A protein surface that mixes exposed aromatic rings with charged side chains poses two chemical problems at once. A binder must cover the nonpolar groups closely, and it must compensate any charged group that it strips of water. The site considered here, on an EF-hand domain-containing protein from Mesangiospermae, was of this kind, with tyrosine, phenylalanine and leucine lying among acidic residues and lysines on helices and adjoining loops.

The target sequence, possibly a single domain of the protein, was: MIKVQSVFSTLERGRGFLSLEEVYEALIKLGFSLDSPAFYTVCESFDKSKKGMIQLDEFISLCIFVQSARNLFNSFDTSKQGRVTLDFNQFVYCTANCRI

The starting binder was a nanobody (VHH) with the sequence: QVQLVESGGGLVQAGGSLRLSCAASGFTSGIFLMRWYRQAPGKEREWVAAIYSSGSDSYYADSVKGRFTISRDNAKNTVYLQMNSLKPEDTAVYYCNVIGFPDGGRPESYWGQGTQVTVSA

A model of the two together, with the target as the first chain:
């Protein structure tokens, strides 16, 4: 929480929001590297105004989601292969736990 | 090379219509957010409309809601702005803005050169 707010404050420079480019940079600073489809899907889901301007509360929610998704993925990737195989029920379990 | 080419501007009488186009090229991973902005002389650039790559939802500034329609053709990487019931207050340079992943793997924001729209009384 404090690290997330600190990264936001460093980048937003008094505007009250981050651009999508700045959200990407913020995620890198927080230890997340999402590919293009993942990044844009996450941003669209949390951008309430749909203007491409992510406010602090939206950014916090976005970071909580990405952290939760990583924790859940890691719980299935016990051998650290960087990929998991899920059956349909396991997929429903994962999406229900990361509901946005 | 990323390029944005706006077209479709011009002079039109109040109550008329224009359709603006912005063709985007140079994005390998697609274009995720396309927006229109406008800037009248002596004023700050203002947001007009936006559309995400999902294409299902479009968003508008209150001053144009009901009169303007944003749309996109993903196969052509082109965004459109249909402007109906034009008013002299709509006179401005209209700018296309896109956010996407060009070569190099980071999202970047790009602006077109602008296209003039002039609405005479």
């Amino acid at each position: 929480m404090i690290k997330v707010q600190s990264v936001f404050s460093t980048l937003e420079r008094g505007r009250g929001f981050l651009s999508l480019e700045e959200v990407y940079e913020a995620l890198i600073k927080l230890g997340f590297s999402l590919d293009s489809p993942a990044f844009y899907t996450v941003c669209e889901s949390f951008d309430k105004s749909k203007k491409g301007m992510i406010q602090l509360d939206e950014f916090i929610s976005l970071c909580i989601f990405v952290q939760s998704a990583r924790n859940l993925f890691n719980s299935f990737d016990t051998s650290k292969q960087g990929r998991v195989t899920l059956d349909f029920n396991q997929f429903v379990y994962c999406t229900a736990n990361c509901r946005i | 090379q990323v390029q944005l080419v706006e077209s479709g501007g011009g002079l039109v009488q109040a109550g008329g219509s224009l359709r603006l186009s912005c063709a985007a090229s140079g994005f390998t991973s697609g274009i995720f957010l396309m927006r229109w902005y406008r800037q009248a002389p002596g004023k700050e650039r203002e947001w007009v409309a936006a559309i995400y790559s999902s294409g299902s939802d479009s968003y508008y500034a209150d001053s144009v809601k009901g009169r303007f329609t944003i749309s996109r053709d993903n196969a052509k990487n082109t965004v459109y702005l249909q402007m109906n019931s034009l008013k002299p207050e709509d006179t401005a340079v209209y700018y296309c803005n896109v956010i996407g992943f060009p070569d190099g793997g980071r999202p970047e924001s790009y602006w077109g050169q602008g296209t003039q729209v002039t609405v005479s009384a």

All structures and binding effects were computed, and none was measured in an experiment. Residues were numbered sequentially along each chain, not by an antibody scheme. Each variant was made from, and compared with, the current lead, initially the starting design, which could not be placed on the target with confidence.

The change S109H, in CDR3, ranked lower than the starting design. Neither the serine nor the histidine version had a reliable pose, so no contact could explain the difference.

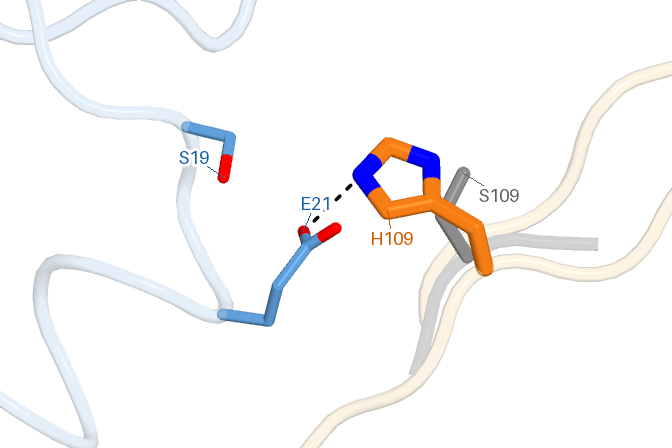
S109H is shown near target S19 and E21, with the old side chain in gray, the new one in orange and target residues in blue. Here and below, any dashes link polar atoms that lie close in one sampled model; the text counts only contacts that most of the models share.

P107V, also in CDR3, was predicted to be harmful. Exchanging the rigid proline for a branched side chain left the binding mode unresolved, and the starting design remained the lead.

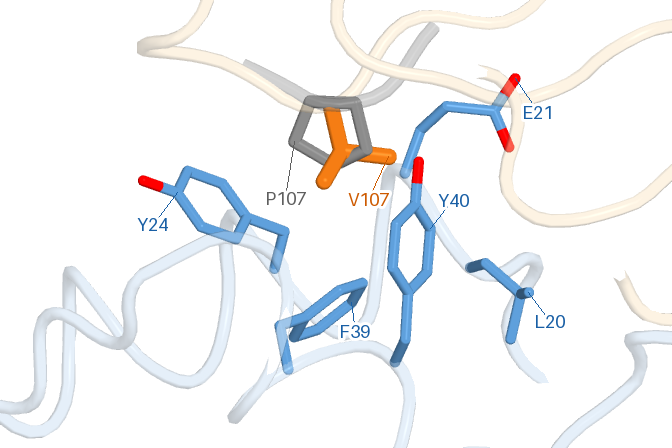
P107V is shown with target L20, E21, Y24, F39 and Y40.

With F32I, in CDR1, predicted binding was far stronger, and the variant became the current lead. A well-defined complex emerged, in which binder I32 lay against the helical target residues F39 and Y40. Both the old and new side chains were hydrophobic, so the benefit probably came from shape, the compact isoleucine fitting against these rings more readily than phenylalanine.

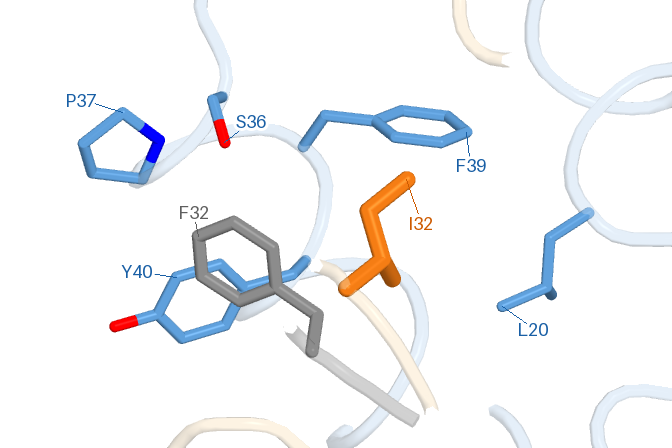
F32I is shown with target L20, S36, P37, F39 and Y40.

The CDR3 change G105P ranked higher and was carried forward. Glycine had only grazed target Y24, and proline made similarly faint contact with target Y24, L34 and S36. Elsewhere, binder P107 settled against target F39, binder Y37 met target M53, and binder S54 gained a backbone hydrogen bond to target Y40, while binder Y52 and F101 lost their respective contacts with target C43 and Y24. Proline may therefore have acted mainly by restricting the shape of the loop.

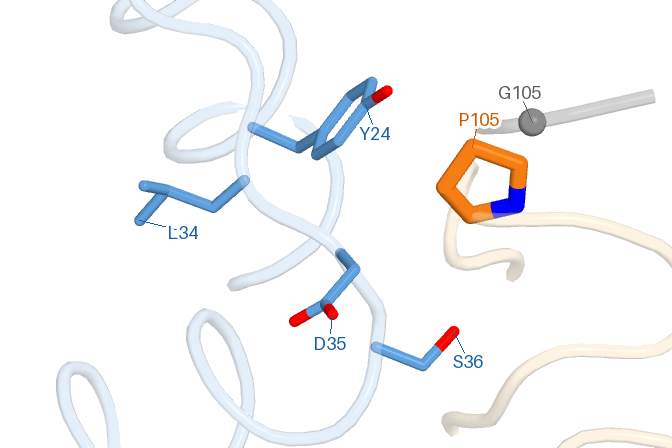
G105P is shown with target Y24, L34, D35 and S36.

Y52F, in CDR2, was predicted to be very harmful. The tyrosine had rested against target L20, E44, D47 and K50 and formed a hydrogen bond to D47, whereas the phenylalanine variant had no dependable pose. Since only the hydroxyl was removed, its bond to the loop aspartate appeared to be an important anchor.

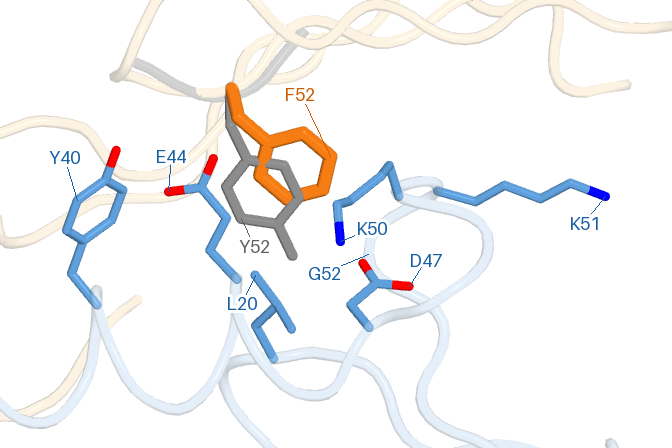
Y52F, laid onto the earlier design's pose, is shown with target L20, Y40, E44, D47 and K50.

The P107W variant ranked far lower than the current lead. Binder P107 had fitted against target E21, Y24 and F39, but with tryptophan the complex could no longer be modelled confidently. The indole may have been too large for this space, and the loop also lost the backbone restraint of proline.

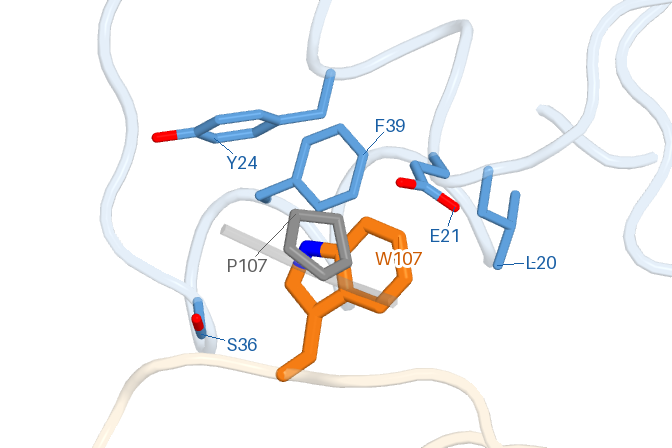
P107W is shown with target L20, E21, Y24, S36 and F39.

For L33T+P107M, predicted binding was far weaker. In the lead, L33 of CDR1 covered target L20 and binder P107 lay against target E21, Y24 and F39; the variant had no reliable placement. The two effects could not be separated, although the result agreed with the valine and tryptophan variants in suggesting a need for proline at binder position 107.

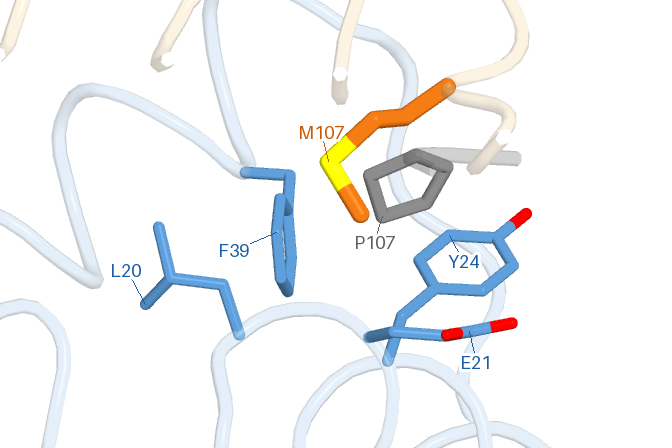
P107M is shown with target L20, E21, Y24 and F39.

S54G+E108R was predicted to be helpful, and both changes entered the lead. In CDR2, glycine kept the backbone hydrogen bond to target Y40 but gave up the serine's bond to target E44. In CDR3, the glutamate had lacked a stable partner, and arginine only brushed target E21. Binder S109 gained a backbone hydrogen bond to that residue and binder Y52 regained target C43, while binder Y37 and P107 drew away from target M53 and E21, respectively. Reversing a negative charge near an acidic helix was a plausible benefit, but neither change was tested alone.

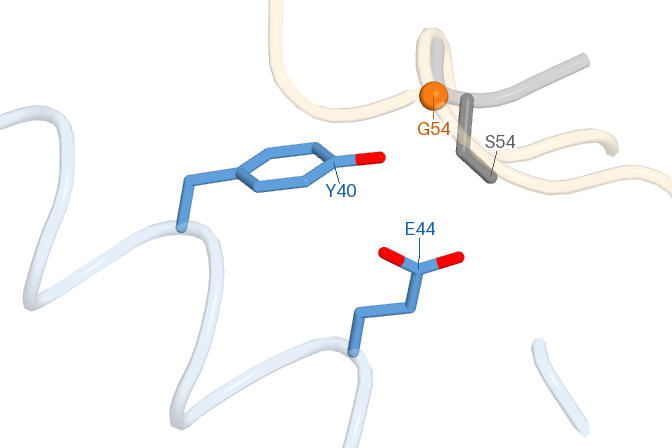
S54G is shown with target Y40 and E44.

The CDR3 pair P105G+R106I ranked far lower. Isoleucine preserved the arginine's packing against target Y24 but could not replace its salt bridge to target E25, and glycine retained only a marginal contact with Y24. The binder also lost the G54 bond to target Y40 and some packing on target F39 and K50, despite new contacts with target Y24, Y40 and E44. Both the missing charge and a looser loop may have contributed.

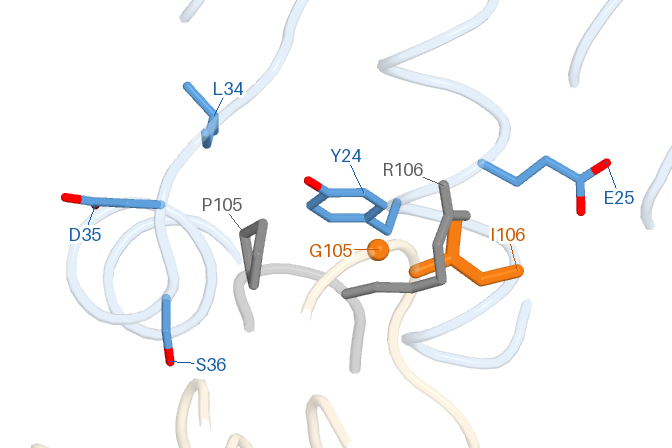
P105G+R106I is shown with target Y24, E25, L34, D35 and S36.

Predicted binding was stronger with S58G+Y59Q, in CDR2, and this variant became the current lead. Binder position 58 made no persistent contact in either form, and glutamine lay against target K50 as tyrosine had done. The contacts did not explain the gain.

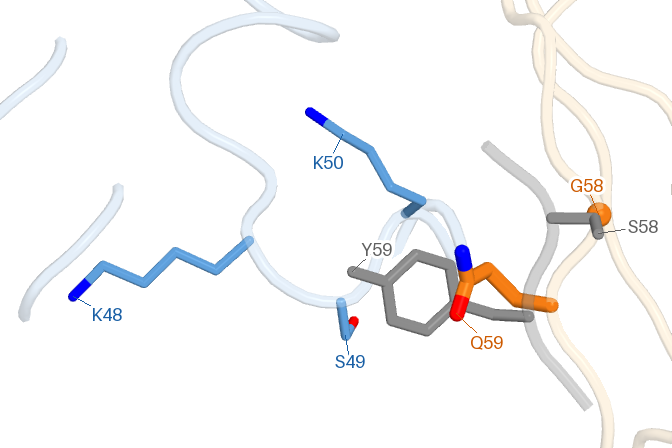
S58G+Y59Q is shown with target K48, S49 and K50.

S109E was predicted to be harmless but offered no advantage, and it was not retained. Glutamate kept the serine's packing and backbone hydrogen bond with target E21, although it brought two negative charges close together. An interaction made through the backbone may have left this position fairly indifferent to the added charge.

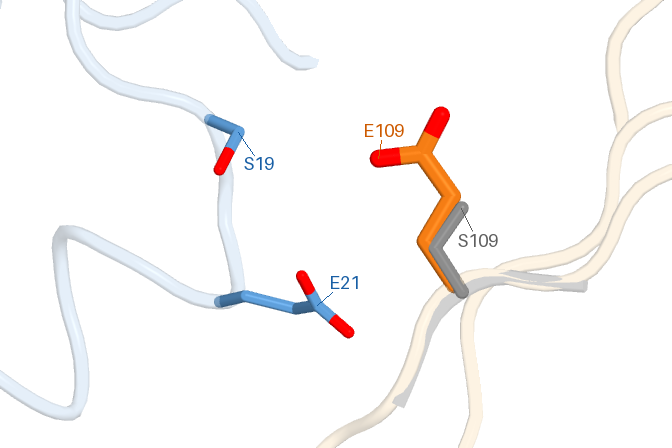
S109E is shown with target S19 and E21.

The combination G55Q+I99F ranked lower. In CDR2, glutamine replaced the glycine's faint contacts with a hydrogen bond to target E44 and packing against E44 and K50. In CDR3, phenylalanine reached target E21 and F39 as well as L20, the isoleucine's partner. Further contacts formed with target S36 and L20, but binder R35 lost its hydrogen bond to the backbone of target K51. The added bulk may have shifted the binder at the expense of an existing interaction.

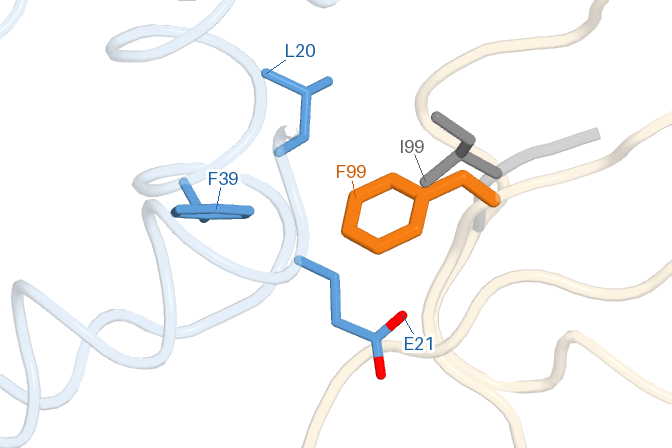
I99F is shown with target L20, E21 and F39.

I32R made predicted binding far weaker. Arginine formed a salt bridge with target E44 and both packed against and made a backbone hydrogen bond to target Y40, but it abandoned the isoleucine's contact with target F39. Target Y40 also gained contact with binder F101 and lost its bond to binder G54. Taken with the poor showing of the original phenylalanine, this suggested that a compact hydrophobic fit mattered more here than new polar bonds.

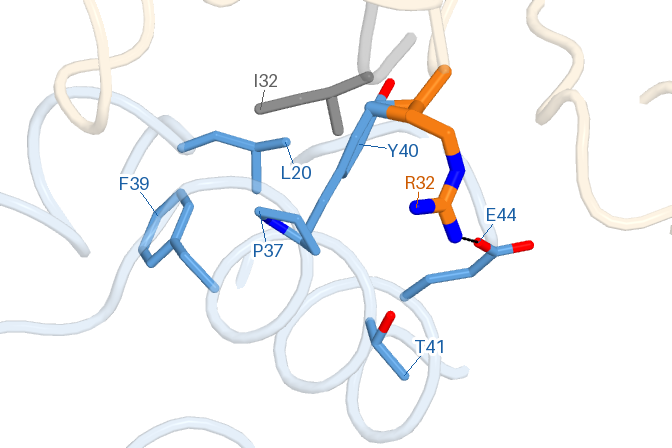
I32R is shown with target L20, P37, F39, Y40 and E44.

The CDR1 variant S29K ranked about level with the current lead, which was kept. Lysine, like serine, merely skimmed target S36, as might be expected at the rim of an interface.

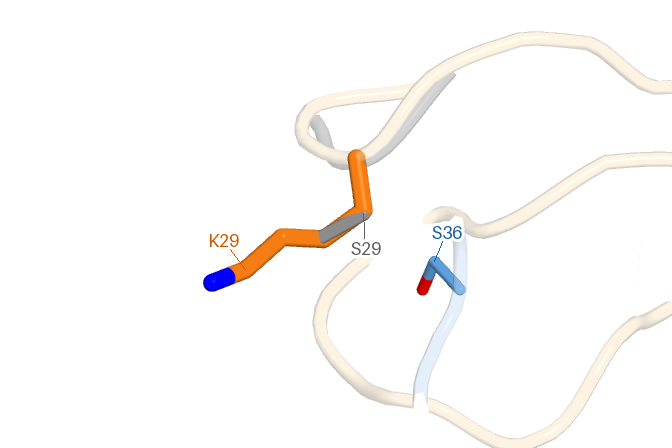
S29K is shown with target S36.

G55Y+R106L was predicted to be harmful. Unlike glycine, tyrosine hydrogen-bonded to target E44 and packed against E44 and K50, while leucine stayed on target Y24 without the arginine's salt bridge to E25. Binder S109 lost its backbone bond to target E21, although binder A50 and Y52 gained packing on target K51 and L20, respectively. Both variants that removed binder R106, and both that enlarged G55, had thus ranked lower, though always alongside a second change.

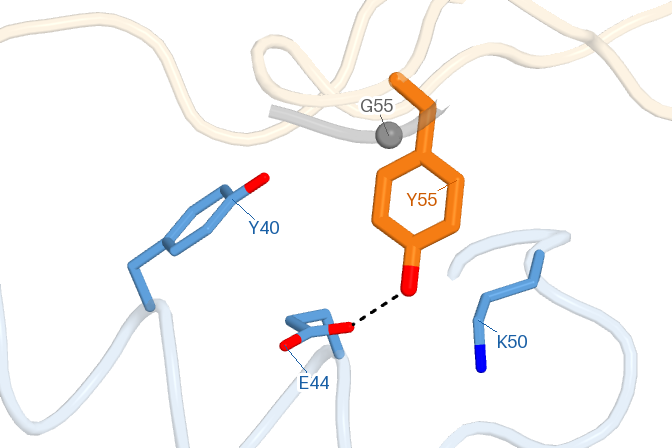
G55Y is shown with target Y40, E44 and K50.

A50Q, in CDR2, ranked far lower. The alanine had scarcely reached target K50 and K51, whereas glutamine pressed against both and formed hydrogen bonds to their backbone. These added contacts did not account for the result; crowding of the target loop was one possibility.

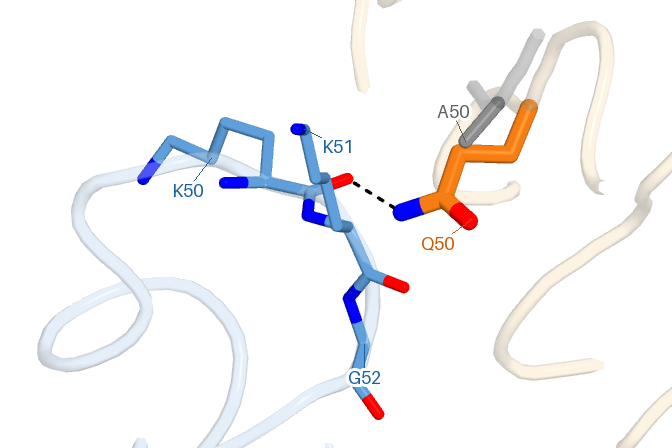
Binder A50Q is shown with target K50, K51 and G52.

With S29D+S53I, predicted binding was essentially unchanged, and neither change was adopted. Aspartate remained at the fringe of target S36. In CDR2, isoleucine packed against target Y40, which serine had hardly touched, and binder P105 gained packing on target D35. The extra contact brought no evident net benefit.

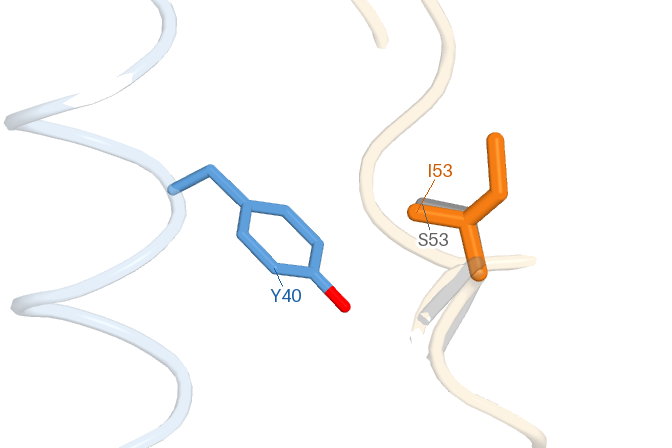
S53I is shown with target Y40.

Y52G was predicted to be strongly harmful. In the current lead, this tyrosine spanned target Y40, C43, E44, D47 and K50 and hydrogen-bonded to D47. Glycine removed both ring and hydroxyl, and the pose became uncertain, as it had with phenylalanine, again pointing to an anchoring role.

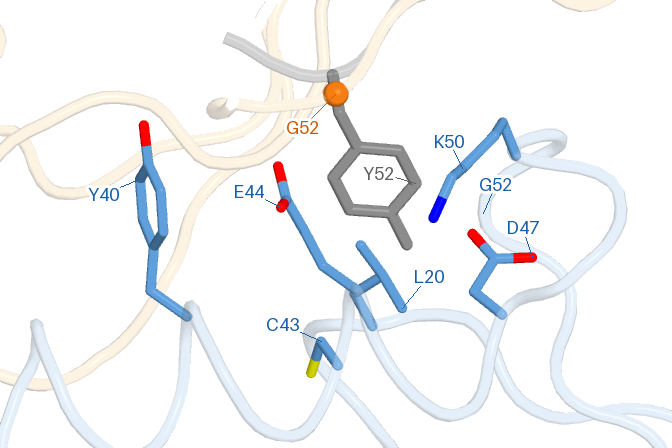
Binder Y52G is shown with target Y40, C43, E44, D47 and K50.

The best design overall was therefore F32I+S54G+S58G+Y59Q+G105P+E108R, which ranked far higher than the starting nanobody and had a confidently predicted interface.

Its sequence was: QVQLVESGGGLVQAGGSLRLSCAASGFTSGIILMRWYRQAPGKEREWVAAIYSGGSDGQYADSVKGRFTISRDNAKNTVYLQMNSLKPEDTAVYYCNVIGFPDGPRPRSYWGQGTQVTVSA

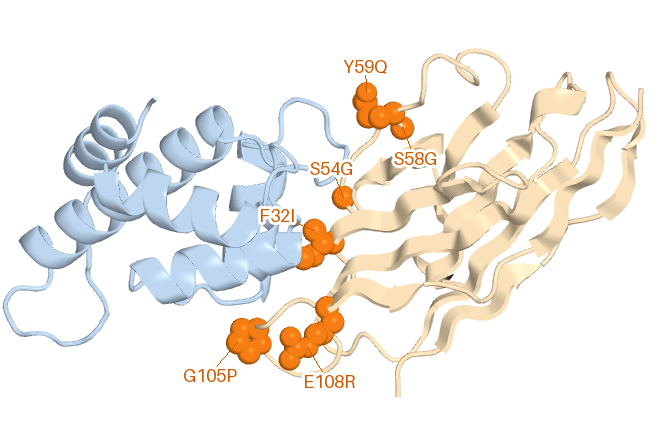
The final complex is shown with the target in pale blue, the binder in pale orange and the side chains that differ from the start as orange spheres.

Taken together, the predictions favored a binder that covered the target's helical patch of L20, Y24, F39 and Y40 with closely fitting nonpolar side chains. The clearest preferences were for a compact aliphatic residue, isoleucine, at binder position 32 and for proline at 107, supported by a second proline at 105. Binder L33 and I99 covered target L20, and binder F101 lay on target S36 and F39, although none of these was varied alone.

Around this patch, the predictions favored specific polar partners, above all a tyrosine at binder position 52 with its hydroxyl bonded to target D47. Arginine at binder position 106 appeared suited to lying along target Y24 while pairing with E25, on the evidence of paired changes only. Hydrogen bonds involving the backbone joined binder R35, G54 and S109 to target K51, Y40 and E21, respectively, and binder W47 and Q59 rested against target K51 and K50. Binder position 29 tolerated either charge.

The predictions disfavored replacing binder Y52 or P107, placing an aromatic or long charged residue at position 32, and enlarging A50 to glutamine. Less certainly, they disfavored removing the charge at binder position 106 or adding bulk at 55 and 99. Several of these variants gained hydrogen bonds or packing and still ranked lower, so preserving the existing fit was a better guide to predicted binding than adding contacts.